Interviewer: This site on a DUF4326 domain-containing protein from Deinococcus is mostly loops, mixing charged side chains, aromatic rings and exposed backbone. How does a helical minibinder compete with water for such a surface?

The target is: MSNIKIVNVRHWKGEEGWSGIYCGRGRAPHGMEAAGLGNPLKVGQGYTQGEAAAAYLPHLRKRCRTDTHERRTVLALARRYHAGENLALACWCSPKPCHCEAIQADVVGFAGRM

The starting binder, 63 residues long, is: QSPLEILEQAGLMSPAERRRTLRELERMMNELERRADSGEVSFSDVAEDLVDIHTAMMRLEAA

Predicted starting complex, target first:
Amino acid sequence: MSNIKIVNVRHWKGEEGWSGIYCGRGRAPHGMEAAGLGNPLKVGQGYTQGEAAAAYLPHLRKRCRTDTHERRTVLALARRYHAGENLALACWCSPKPCHCEAIQADVVGFAGRM
Amino acid sequence: QSPLEILEQAGLMSPAERRRTLRELERMMNELERRADSGEVSFSDVAEDLVDIHTAMMRLEAA
């Protein structure tokens, strides 16, 4: 049975049997795979971190409706999750609300339809 | 001294220099987190800086 969770890069040192998937902007930290799923929505235009994270969900769903990098990445992660791989989605803001919650939901959702 | 310069120089640091530098990197990371928590910037806006700081810290801790 595969698992998926959200971890904070600063505090997660890795776990045997888990693939670290960096979901922030920029290059991946050592030992992690870059997903290219960084949140492009800017805080400070009337949004809190939680509001920016919440706004990422409709953004990601829209991107996943057509042949985009986001769709291809989410589908690839879903196939790995479905096949039994344990995925740690890494960001800098966990356990505070972050865009990785939307990524997790879509990965699990796509994997459930496979 | 930038995180990238620290990364290049890590192999040449004494244990005391490493500890001092780790404390400074930790202060830098804490400052960026505080700014992101306050809403001044987003975590996404500072993510590249956080990666660089984290990478330098990991290098110094591994040495």

Designer: We can compare variants step by step against the baseline, the best design so far. All structures and binding effects here are computed predictions, with no experimental measurements behind them.

Interviewer: In binder helix 3, S44 hydrogen-bonds to the backbone of target N39. Would S44D disrupt binding?

Designer: No, it enhances predicted binding and joins the baseline. D44 rests against target R25 and N39, although binder E48 loses its contact with R25. A negative charge probably suits the neighbouring arginine.

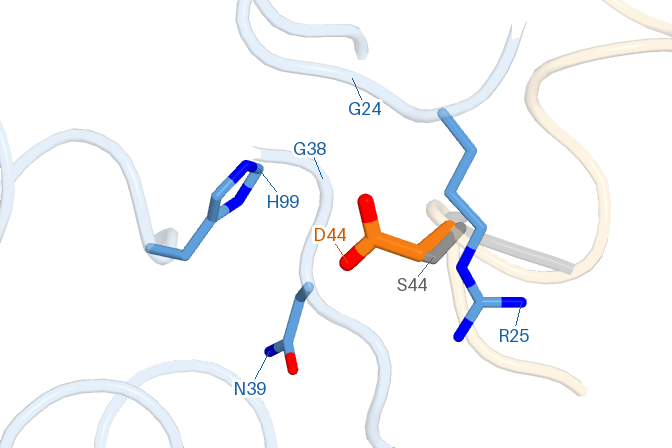
S44D is shown near target R25, N39 and H99, with the old side chain gray, the new one orange and target residues blue. Each close-up shows one of several predicted models, with close polar atoms joined by dashes; the text goes by what most predictions agree on, which may be fewer bonds.

Interviewer: Binder E48, one turn along, lies against target G26. Does the binder attach better after E48K?

Designer: No, it is predicted to attach far less well, so E48 stays. No reliable bound arrangement emerges, perhaps because target R25 repels the lysine.

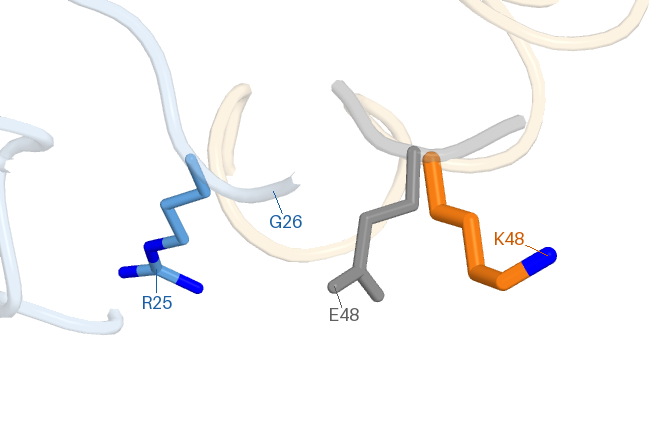
E48K is overlaid on the earlier pose beside target R25 and G26.

Interviewer: In binder helix 2, D37 forms a salt bridge with target K96. Would swapping the baseline for the D37S variant improve it?

Designer: No, that is a large predicted setback, with no convincing complex. Serine is short and neutral, so the lost charge pair is the likely cause.

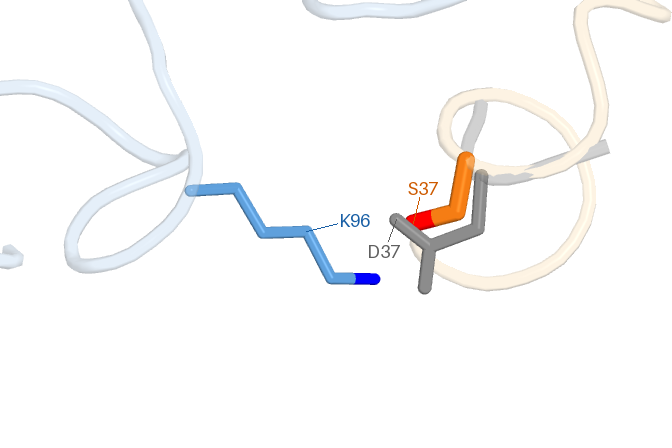
D37S is overlaid on the earlier pose beside target K96.

Interviewer: Binder N30 hydrogen-bonds to target R10, while V51 in helix 3 touches target R27 and W92. Would N30R with V51W disrupt binding?

Designer: Yes, modelled binding is badly disrupted, and the binder's placement becomes uncertain. Arginine may repel target R10 and tryptophan may be too bulky, but this step cannot separate them.

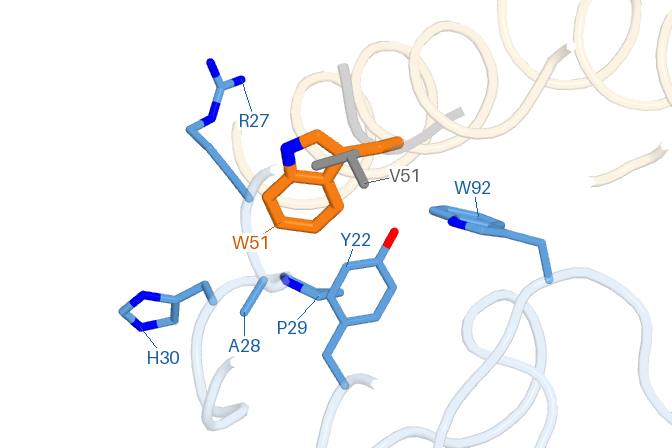
V51W is shown with target Y22, R27 and W92.

Interviewer: Binder M29 in helix 2 leans on target R10, and L50 in helix 3 on target W92. Is attachment better with M29E and L50V?

Designer: No, predicted attachment is far poorer, without a dependable complex. Valine may fall short of the tryptophan, or glutamate may replace methionine's packing poorly. Both mutations are dropped.

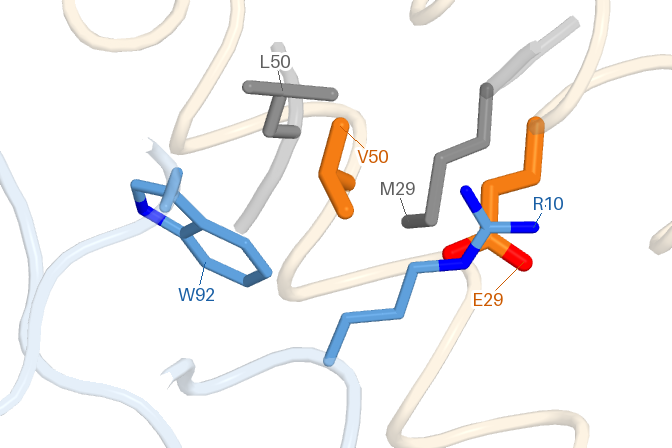
M29E and L50V are shown with target R10 and W92.

Interviewer: Binder D44 sits against target R25 and N39. Would D44L improve on the baseline?

Designer: No, it is a major computed setback, leaving no trustworthy pose. Leucine offers neither charge nor side-chain hydrogen bonds, which this polar spot appears to favor.

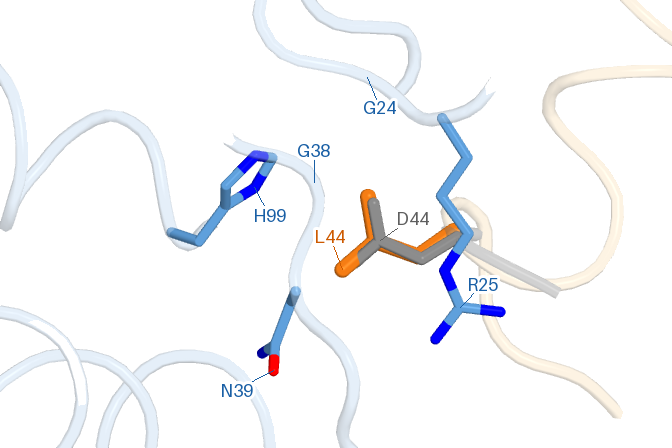
D44L is shown with target R25, N39 and H99.

Interviewer: Back at binder L50, which touches target W92, would L50Y alone disrupt binding?

Designer: Yes, severely, according to the prediction, and no clear binding mode remains. Tyrosine's rigid ring and hydroxyl may not fit the space beside the tryptophan.

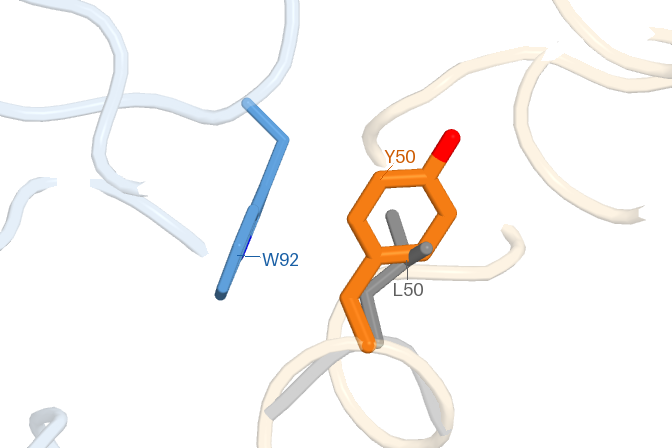
L50Y is shown beside target W92.

Interviewer: L7, in binder helix 1, has no consistent target contact. Does the binder attach better after L7E?

Designer: Yes, it is predicted to attach better, and L7E is carried forward. E7 makes a salt bridge with target R27, plausibly adding an anchor. Binder D44 also gains hydrogen bonds to target R25 and N39, and binder E48 touches R25 again.

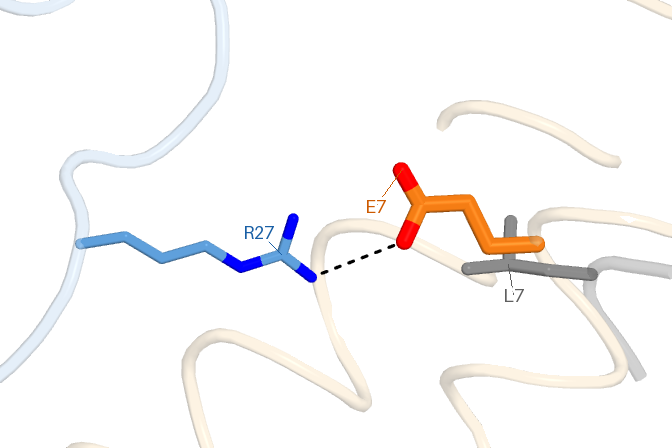
L7E is shown beside target R27.

Interviewer: Nearby, binder L4 only grazes target R27. Would switching to L4I be an improvement?

Designer: No, it is a lateral change in the predictions, so L4 stays. Isoleucine grazes the arginine too, and binder S42 picks up a contact with target V43. Exchanging similar side chains at the rim probably matters little.

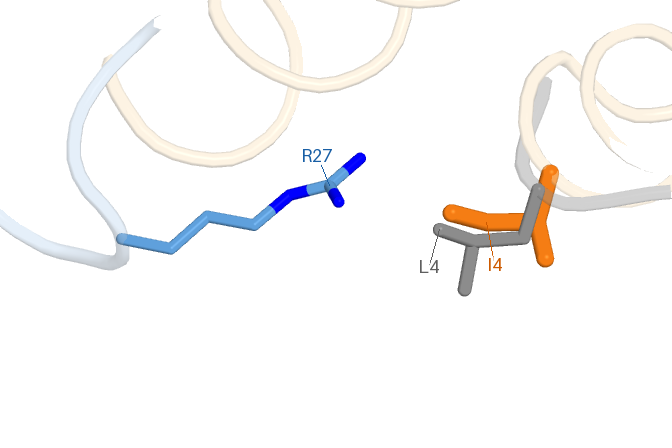
L4I is shown beside target R27.

Interviewer: Binder E26 in helix 2 brushes target R10, and binder E48 lies on target R25 and G26. Would E26T with E48W disrupt binding?

Designer: Yes, predicted binding suffers greatly, with no reliable placement. Two acids near arginines disappear and a large ring arrives, and any of that could be responsible.

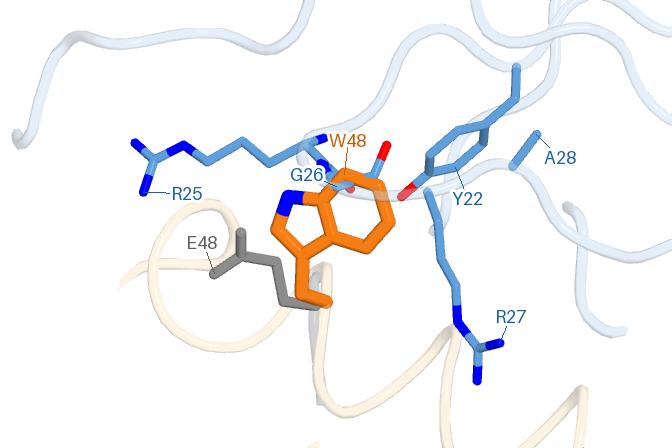
E48W is overlaid on the earlier pose near target R25, G26 and R27.

Interviewer: E33, in binder helix 2, forms a salt bridge with target R10. Is attachment better after E33G?

Designer: No, it is expected to be much weaker, and the bound arrangement is unresolved. Glycine removes the charge pair and may also loosen the helix.

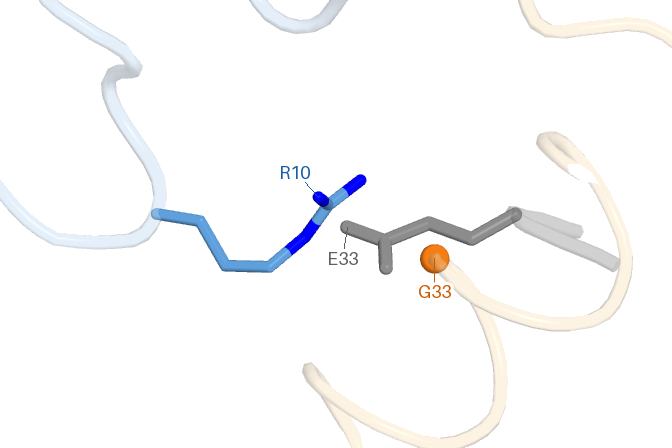
E33G is shown beside target R10.

Interviewer: Binder D37 pairs with target K96, and binder D44 hydrogen-bonds to target R25 and N39. Would D37T with D44V make a better baseline?

Designer: No, it is a large predicted setback with no credible complex. That agrees with the earlier loss of each acid separately, though their shares here are unknown.

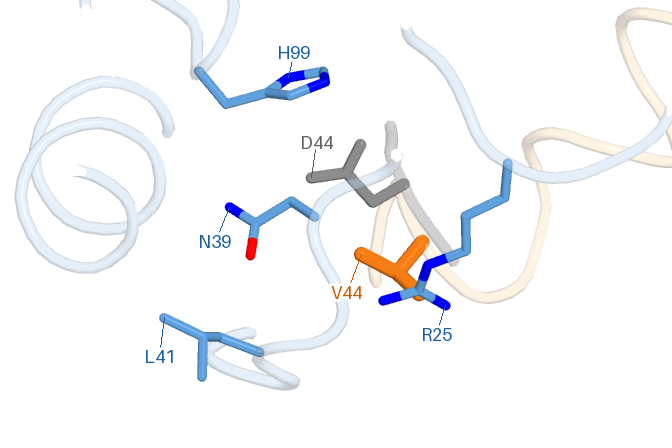
D44V is overlaid on the earlier pose near target R25, N39 and H99.

Interviewer: Binder N30, in helix 2, has its hydrogen bond to target R10. Would N30Y disrupt binding?

Designer: Yes, computed binding is heavily disrupted, and no firm pose emerges. As with the variant containing N30R, a bigger side chain may be unable to reproduce asparagine's close polar contact.

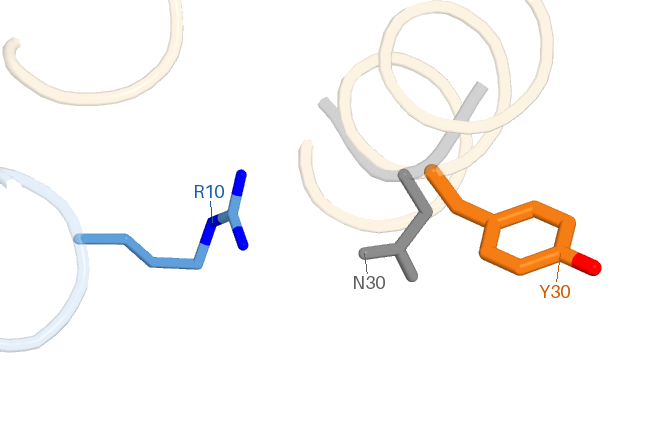
N30Y is shown beside target R10.

Interviewer: In binder helix 3, L50 touches target W92 and T55 touches target R27. Does the binder attach better with L50M and T55N?

Designer: Yes, modelled attachment is better, and both enter the baseline. M50 keeps the W92 contact, while N55 hydrogen-bonds to the backbone of target A28 and H30 and nestles against P29 and H30. Binder E7 gains a hydrogen bond to target H30, and binder M29 and H54 reach target W92 and P29, respectively. The backbone bonds or methionine's flexibility could explain it, but neither mutation is isolated.

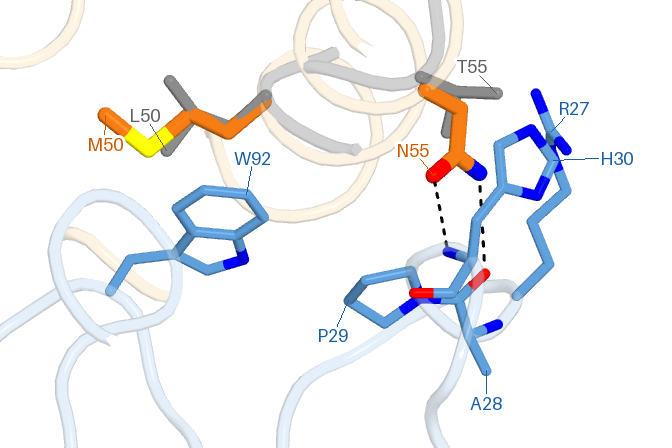
T55N and L50M are shown with target A28, P29, H30 and W92.

Interviewer: E40, in a binder loop, hardly reaches target Q45. Would adopting E40W improve the design?

Designer: No, it is a predicted setback, so E40 stays. The tryptophan does settle against Q45, so the contacts do not explain the decline.

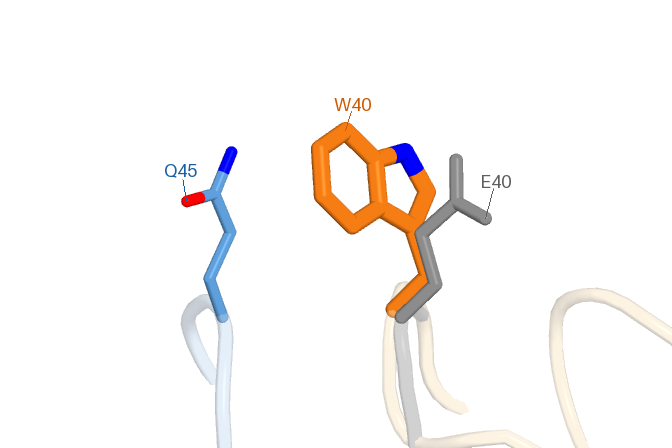
E40W is shown beside target Q45.

Interviewer: In binder helix 3, F43 contacts target Q49, W92 and C93, with a backbone hydrogen bond to Q49, and binder M58 touches target H30. Would F43M with M58G disrupt binding?

Designer: Yes, predicted binding weakens, and neither is kept. M43 retains those contacts except the packing against Q49, while G58 has no lasting partner. Binder M29 and H54 lose target W92 and P29, respectively, and binder D44 loses its hydrogen bond to target N39. Thinner packing at either end of the helix may be responsible.

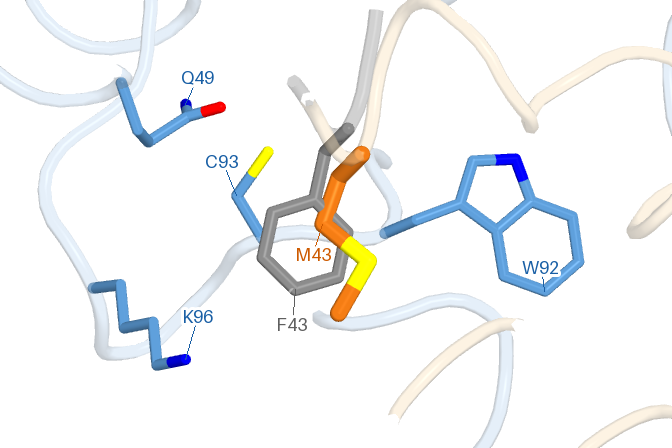
F43M is shown with target Q49, W92 and C93.

Interviewer: Baseline D44 hydrogen-bonds to target R25 and N39 and rests on N39. Would swapping in D44E improve things?

Designer: No, the predicted change is lateral, so D44 remains. E44 forms a salt bridge with target R25, bonds to the backbone of R25 and N39, and reaches target G24 and H99, but binder F43 stops packing against target Q49. Gains and losses may cancel, and either acid seems to serve.

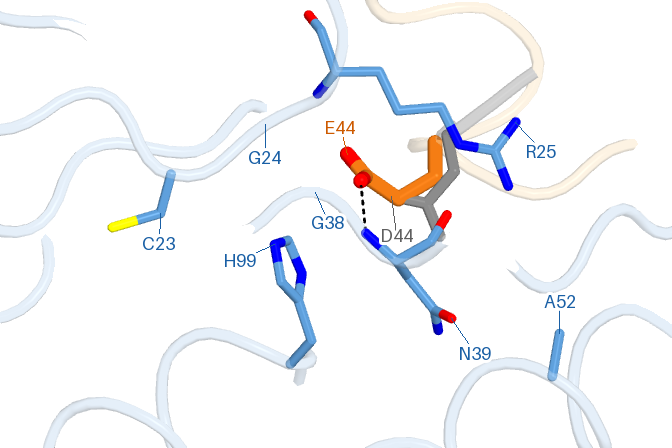
D44E is shown with target G24, R25, N39 and H99.

Interviewer: Which design ranks highest overall?

Designer: The one carrying L7E, S44D, L50M and T55N. It is predicted to bind far better than the start, with a confidently modelled interface.

Its sequence is: QSPLEIEEQAGLMSPAERRRTLRELERMMNELERRADSGEVSFDDVAEDMVDIHNAMMRLEAA

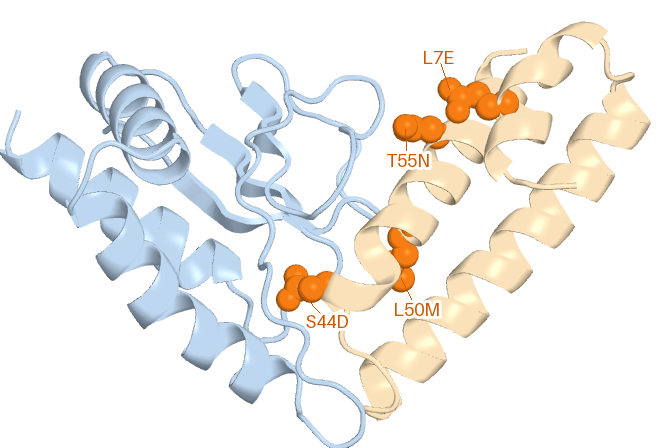
The final complex shows the target in pale blue and the binder in pale orange, with side chains that differ from the start as orange spheres.

Interviewer: What does this target want from a binder?

Designer: The predictions favor acids facing its basic residues: binder E33 at target R10, D37 at target K96, E7 at target R27, and E48 plus either acid at position 44 near target R25. They also favor compact hydrogen-bonding side chains, with binder N30 at target R10 and possibly N55 along the target's loop backbone, though N55 only appears together with M50.

Around target W92, they favor fitted hydrophobic packing from binder M29, F43, V51 and leucine or methionine at position 50. They argue against removing or reversing the interface's negative charges, putting glycine in contacting helices, and placing large aromatics at binder positions 30, 40 or 50.